Designing a minibinder against a deazaflavin-dependent oxidoreductase

The target is a nitroreductase family deazaflavin-dependent oxidoreductase from the Terrabacteria group.

Target sequence: MPARAMMRMISGTHEFWYRLSGGLIGGRFGRLPILLLTTTGRTSGLKRTTPLVYLPDGKNMIIIGSNGGSDKHPEWWLNLRSQPKAEVQVGRDVRTVVAHKADGDERERLWRQAVELYYGYDEYRRMARREIPVVVLAPDN

Starting binder sequence: QDELSEEEEKIVKKLFKEQSESFVKLLEKYFGNDKLPSPSELEEFRDEVEKVMIRTYNAARKALLQ

This is the structural model for those sequences.
């Protein structure tokens, strides 16, 4: 598994170029669109930014807490559980959102859409020993 | 495995420096004359950015698994 220090450098470099270029660099990977999610650290109170693949769903943006199939939740999900208000950047557009976890029929619908976007999500579900959260980022109105 | 050795850190930093240099060159190539790229040129730019990112990630991962 890659060292945490390497993953931090990858993520930080990705954020830097994404912000600098308005998403021209790092705004997609293949056909997978990428947003920047900024959460509030649940312990530190400091802002944490993570580039994430997302699925558009009407006015909402959907992110999947797969963490590459790891048994551990991604830090950004733990942060959102503590403080569901967050900031997202899509391309040059920056906005405030409120997160909720999708359950039941909503979760099932969104999971199917996620797998259509990237088949690997089903593999991550089989690998992880936890329920992978499907997180809805709704506009903060 | 949470930290990098001094040698591993040097290798990874060099790889990301090379990535940044590649991004600067791509920006100059496609945007450097105050013209906006055509739709097809924008797709080429995005494809080249992706290749640079994949190459950097793969090189970094390989260096740390040896």
């Amino acid at each position: 598994m890659p060292a945490r220090a390497m993953m931090r450098m990858i993520s930080g470099t990705h954020e830097f170029w994404y912000r600098l270029s308005g998403g021209l660099i790092g705004g997609r990977f293949g056909r997978l669109p990428i947003l920047l999610l900024t959460t509030t650290g649940r312990t530190s109170g400091l802002k944490r930014t993570t580039p994430l693949v997302y699925l558009p769903d009407g006015k909402n943006m959907i992110i999947i807490g797969s963490n590459g199939g790891s048994d551990k939740h991604p830090e950004w999900w733990l942060n959102l559980r503590s403080q569901p208000k967050a900031e997202v950047q899509v391309g040059r557009d920056v906005r405030t959102v409120v997160a909720h976890k999708a359950d039941g029929d909503e979760r099932e619908r969104l999971w199917r859409q996620a797998v259509e976007l990237y088949y690997g999500y089903d593999e991550y579900r089989r690998m992880a020993r936890r329920e992978i959260p499907v997180v809805v980022l709704a506009p903060d109105n | 495995q949470d930290e990098l050795s001094e040698e591993e850190e040097k290798i990874v930093k060099k790889l990301f420096k090379e990535q940044s240099e590649s991004f600067v060159k791509l920006l100059e190539k496609y945007f450097g004359n105050d013209k906006l790229p055509s739709p097809s040129e924008l797709e080429e730019f995005r494809d080249e950015v992706e290749k640079v990112m994949i190459r950097t990630y793969n090189a970094a991962r390989k260096a740390l698994l040896q």

All structures and binding effects described here are computer predictions, not measurements.

In the binder's first helix, Phe23 rests against target Trp17 and Ile25. What does F23L do?

Result: The change is predicted to impair binding severely, and no reliable pose emerges. Leucine is hydrophobic too, but may lack the broad aromatic face this site seems to favor. The starting sequence remains the working design.

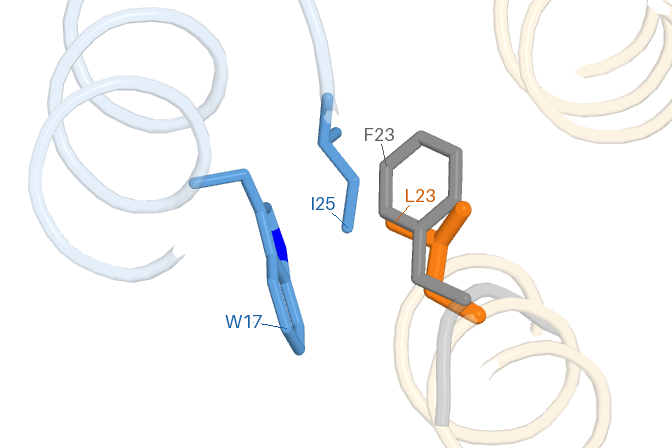
F23L beside target Trp17 and Ile25, with the old side chain gray, the new one orange and target residues blue. Each close-up shows one of several predicted models, with close polar atoms joined by dashes; only those that persist from model to model count as bonds in the text.

Binder Asp2, in the opening loop, lies against target Arg4 and makes a backbone-to-backbone hydrogen bond with Ala5. How does D2I fare?

Result: It is predicted to impair binding greatly, leaving the binder's placement uncertain, and is dropped. Branched, uncharged isoleucine may suit both the loop's shape and the neighboring arginine less well.

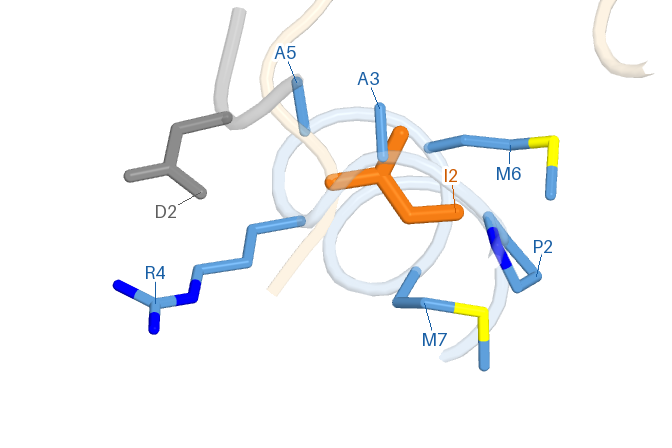
D2I laid onto the earlier pose, with target Pro2 through Met7.

Binder Ser20 touches and hydrogen-bonds to target Trp17, while Phe23 meets Trp17 and Ile25. What follows from S20H + F23M?

Result: The pair is predicted to impair binding sharply, with no dependable pose, and is discarded. Histidine could crowd the tryptophan, and methionine lacks a ring to lay against it. Either could be responsible.

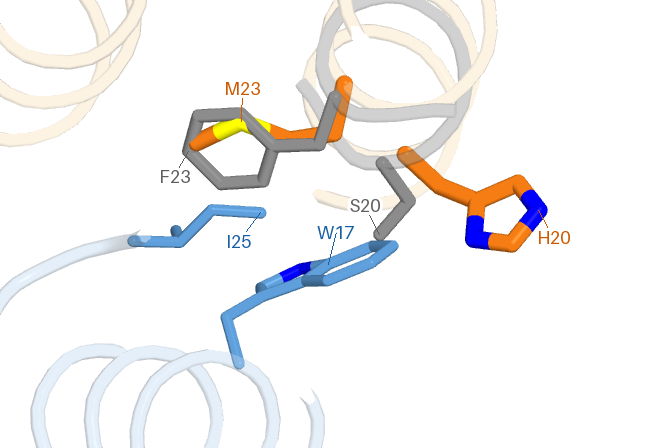
S20H + F23M with target Trp17 and Ile25.

Binder Gln1 grazes target Met1, Ala3 and Arg4, and Val49, in the second helix, sits against target Ile25. What happens with Q1W + V49W?

Result: This design is predicted to impair binding heavily and cannot be placed with confidence, so it is set aside. Tryptophan may be too bulky for the valine's space, though the change at the chain's tip could also contribute.

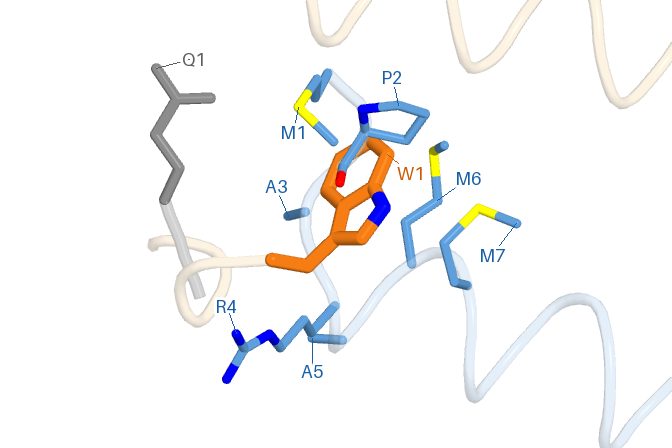
Q1W laid onto the earlier pose, with target Met1 through Met7.

Binder Glu43 forms a salt bridge with target Arg28, and Ala60 contacts target Met6. What is the effect of E43Q + A60V?

Result: Together they are predicted to impair binding, and neither is kept. Val60 still meets Met6, but neutral Gln43 has no lasting target contact. The lost charge pair is a plausible cause, although the larger valine is not tested separately.

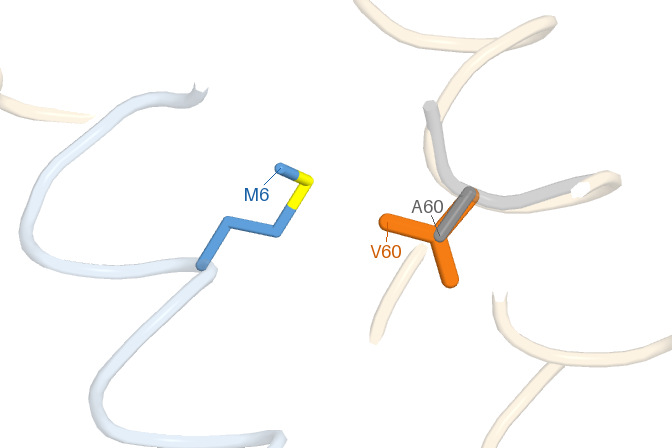
A60V beside target Met6.

Binder Gln1 only brushes target Met1, Ala3 and Arg4. What does Q1S do?

Result: The change is predicted to improve binding, and this becomes the working design. Ser1 just skims Ala3 and Arg4, so the contacts offer little explanation. A short polar side chain may simply fit the chain's end more easily.

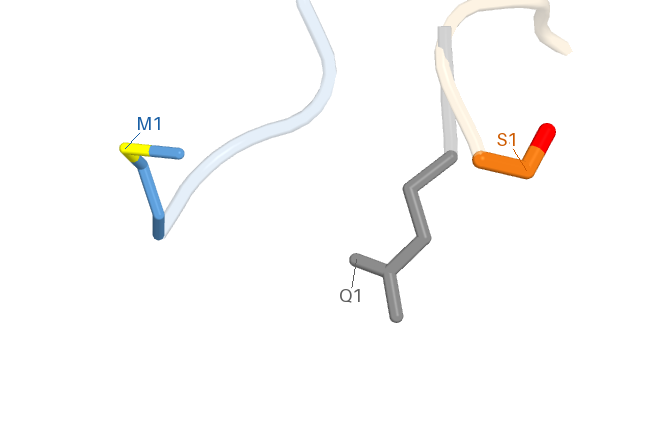
Q1S with target Met1.

Binder Leu27 leans on target Ile25, while Arg61 hardly reaches target Met6. How does L27F + R61W fare?

Result: The pair is predicted to impair binding greatly and is rejected. The binder adopts a different pose, with Phe27 against target Trp17, Leu20 and Phe29, and Trp61 making no consistent contact. The added bulk may be incompatible with the earlier arrangement.

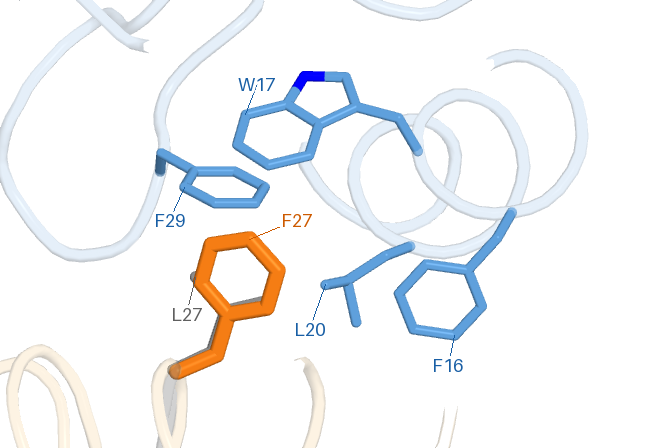
L27F with target Phe16, Trp17, Leu20 and Phe29, the old binder laid onto the new pose.

Binder Val49 contacts target Ile25, and Leu65 has no regular partner on the target. What comes of V49T + L65Y?

Result: These changes are predicted to improve binding, and both enter the working design. Threonine, shaped much like valine, still meets Ile25, while Tyr65 makes no stable contact in this model. Binder Asp47 gains a salt bridge with target Arg28 and binder Met53 meets target Gly26, contacts also seen in the starting design, while binder Leu27 leaves Ile25. The second helix may sit better, but neither change can be credited alone.

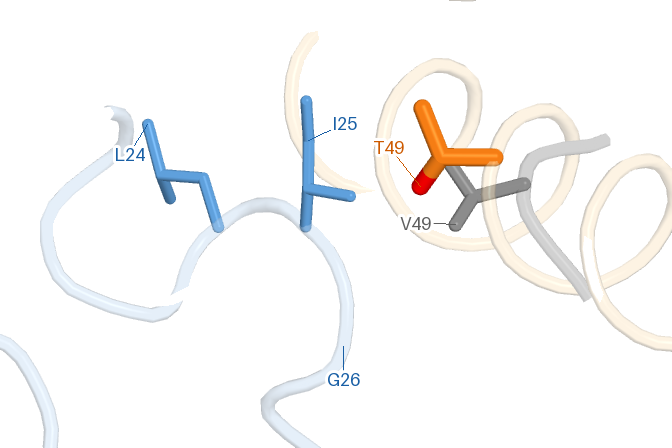
V49T with target Leu24, Ile25 and Gly26.

Binder Phe16 lies across target Met9, Ile10 and Thr13, and Ala60 now only grazes target Met6. What does F16Y + A60E do?

Result: The combination is predicted to impair binding severely, yields no trustworthy pose and is dropped. One change adds a hydroxyl and the other a charge beside a largely hydrophobic target helix, where either could be costly to bury.

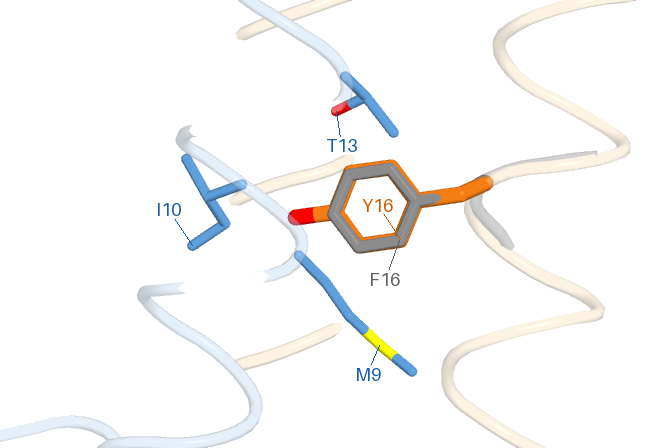
F16Y laid onto the earlier pose, with target Met9, Ile10 and Thr13.

Binder Phe45, in the second helix, sits against target Leu24 and Ile25. What follows from F45E?

Result: This single change is predicted to impair binding drastically, and the binder has no well-defined placement. Glutamate probably cannot replace a large hydrophobic ring against these two aliphatic side chains, which offer its charge no partner. Phe45 stays.

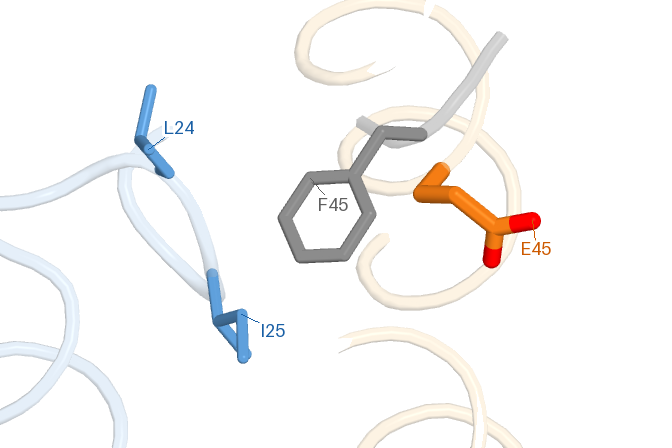
F45E beside target Leu24 and Ile25.

Binder Phe16 covers target Met9, Ile10 and Thr13, whereas Ser40 makes no sustained target contact. How does F16L + S40E fare?

Result: The pair is predicted to improve binding and is carried into the working design. Leu16 keeps the same partners, and Glu40 has no steady one. Binder Leu4 and Val12 now reach target Met6, and binder Glu9 meets target Met9. The smaller leucine may let the helices settle closer, though an indirect effect of Glu40 cannot be excluded.

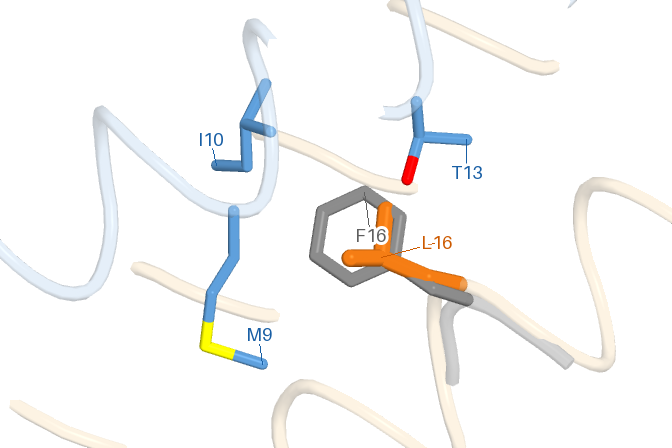
F16L with target Met9, Ile10 and Thr13.

Binder Glu21 has no consistent target contact, and Phe23 still meets target Trp17 and Ile25. What happens with E21K + F23L?

Result: This design is predicted to impair binding greatly and is not kept. Leu23 retains both partners, and Lys21 finds none. Binder Glu50 gains a salt bridge with target Arg28, but the backbone bond from binder Asp2 to target Ala5 disappears, as do the contacts of binder Glu9 with target Met9 and binder Leu16 with target Ile10. Losing the ring may shift the first helix, and the charge reversal may add to the cost.

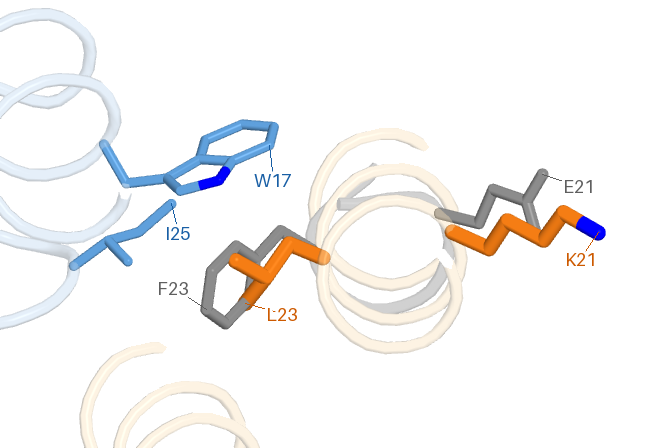
E21K + F23L with target Trp17 and Ile25.

Binder Arg61 lightly touches target Pro2 and Met6, and Phe23 rests on target Trp17 and Ile25. What is the effect of F23L + R61F?

Result: The changes are predicted to impair binding and are discarded. Leu23 keeps its partners, while Phe61 only skims target Met7. Binder Glu50, Met53 and Tyr57 gain contacts with target Arg28, Ile25 and His14, respectively. However, binder Ser20 loses its hydrogen bond to Trp17, and binder Asp2 and Glu9 lose their links to target Ala5 and Met9. Gains along the second helix apparently fail to offset these losses.

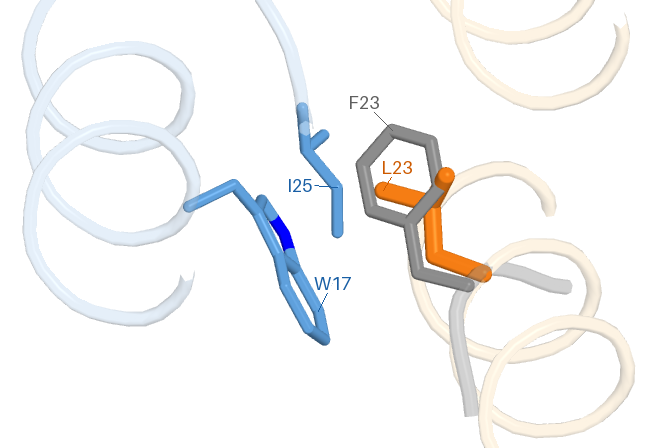
F23L with target Trp17 and Ile25.

Binder Arg46 contacts target Leu24 and Arg28, putting like charges close together, and Leu64 lies against target Met6. What does R46H + L64K do?

Result: The pair is predicted to impair binding sharply, so the working design stands. His46 keeps both contacts and hydrogen-bonds to the Leu24 backbone, but Lys64 leaves Met6 and merely brushes target Ala3. Binder Leu4, Leu27 and Tyr57 pick up contacts elsewhere. Losing hydrophobic cover on Met6 may outweigh any relief of charge repulsion, although the two effects are not separated.

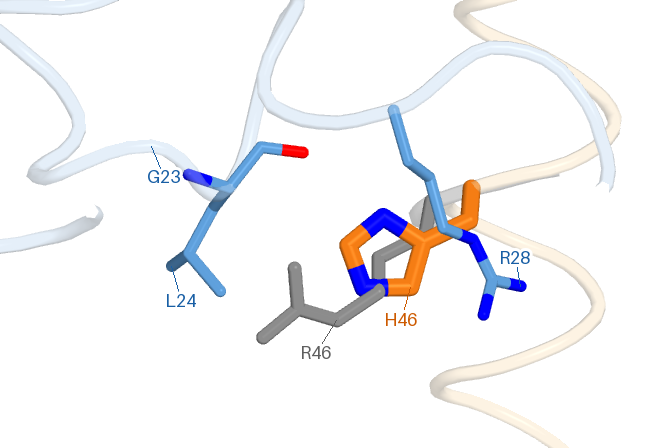
R46H with target Gly23, Leu24 and Arg28.

With binder Phe23 against target Trp17 and Ile25, how does F23L fare alone in the current working design?

Result: It is predicted to impair binding, and Phe23 is retained. Leucine touches the same residues, yet the binder's Ser20 hydrogen bond to Trp17, Asp2 backbone bond to target Ala5 and Glu9 contact with target Met9 all vanish. Binder Glu50 pairs with target Arg28, and binder Tyr57 gains links to target His14 and Phe29. With the change isolated, it seems likely that the ring helps position the first helix.

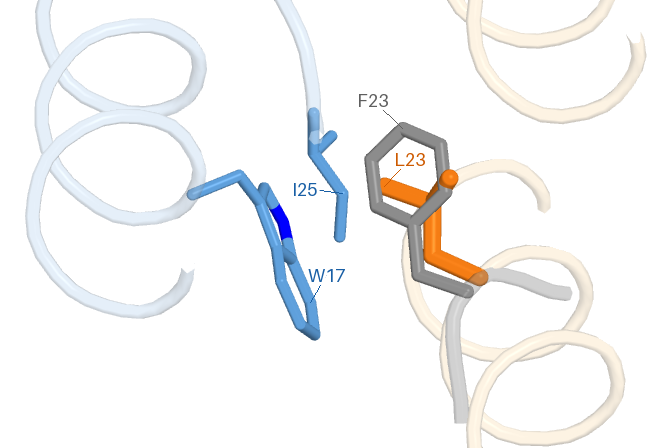
F23L next to target Trp17 and Ile25.

Binder Asp2 contacts target Arg4 and bonds to the Ala5 backbone, while Glu3 just grazes Ala5. What comes of D2V + E3G?

Result: These changes are predicted to impair binding and are dropped. Neither new residue holds a target contact. Binder Leu4, Tyr57 and Tyr65 part from target Ala5, Met7 and Pro2, respectively, though binder Glu50 and Tyr57 gain other partners. Removing the acidic side chains and adding flexible glycine may loosen the loop from the target's N-terminus.

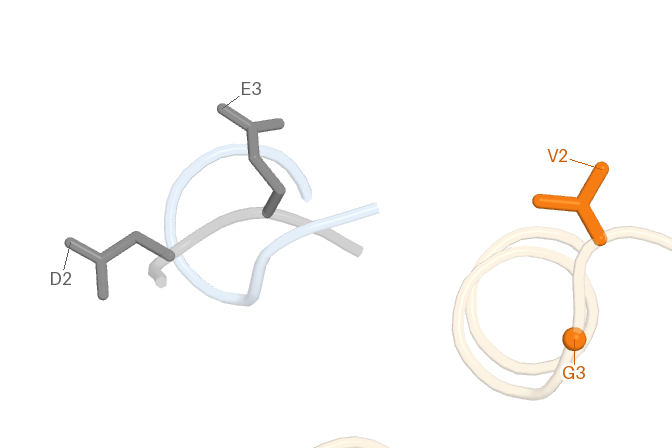
D2V + E3G, the old binder laid onto the new pose, with no target residue near enough to be drawn.

Binder Glu9 lies against target Met9, and Ser20 touches and hydrogen-bonds to target Trp17. What follows from E9Y + S20I?

Result: This design is predicted to impair binding and is set aside. Tyr9 scarcely reaches Met9, and Ile20 touches Trp17 but has no hydroxyl for the hydrogen bond. Binder Gln19, Glu50 and Thr56 gain contacts, while binder Asp2, Leu16 and Met53 lose some. The missing serine bond is a reasonable suspect, but the tyrosine may share the blame.

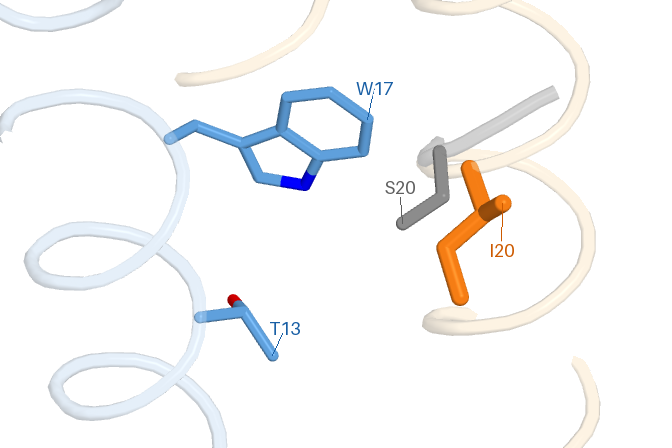
S20I with target Thr13 and Trp17.

The best design overall carries Q1S + F16L + S40E + V49T + L65Y. These changes are predicted to improve binding greatly over the start, and the modelled interface is confident.

Best binder sequence: SDELSEEEEKIVKKLLKEQSESFVKLLEKYFGNDKLPSPEELEEFRDETEKVMIRTYNAARKALYQ

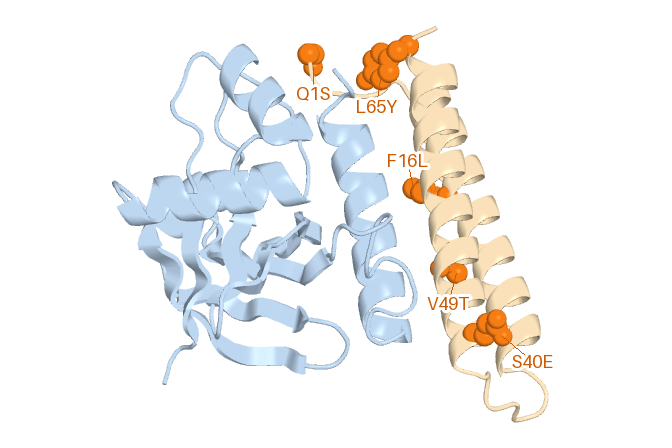
The final complex, with the target pale blue, the binder pale orange and side chains that differ from the start as orange spheres.

The predictions favor a binder that covers the target's N-terminal helix and the following loop with well-fitted hydrophobic side chains. The clearest preferences are for phenylalanine at binder position 23, against target Trp17 and Ile25, and for a hydrophobic residue such as phenylalanine at 45, against target Leu24 and Ile25. Leucine suits position 16 over target Met9, Ile10 and Thr13, and compact threonine suits 49 beside Ile25, though each arrives with another change. Binder Leu4, Val12, Leu64 and Tyr65 surround target Met6, and in the best model Tyr65 also meets target Pro2 and bonds to the Ala3 backbone. Binder Met53 and Tyr57 extend the cover to target Phe29, His14, Ile10 and Met7, but are never varied.

Among polar residues, the models favor serine at binder position 1, Asp2 beside target Arg4 and Ala5, and small Ser20 hydrogen-bonded to target Trp17. They also place binder Glu43 and Asp47 in salt bridges with target Arg28. They argue against leucine at 23, a charge at 45 and branched hydrophobic residues at 2. Less certainly, since the evidence comes from paired changes, they discourage bulky rings at 27 and 49, tyrosine at 16, and charges at 60 and 64 beside target Met6.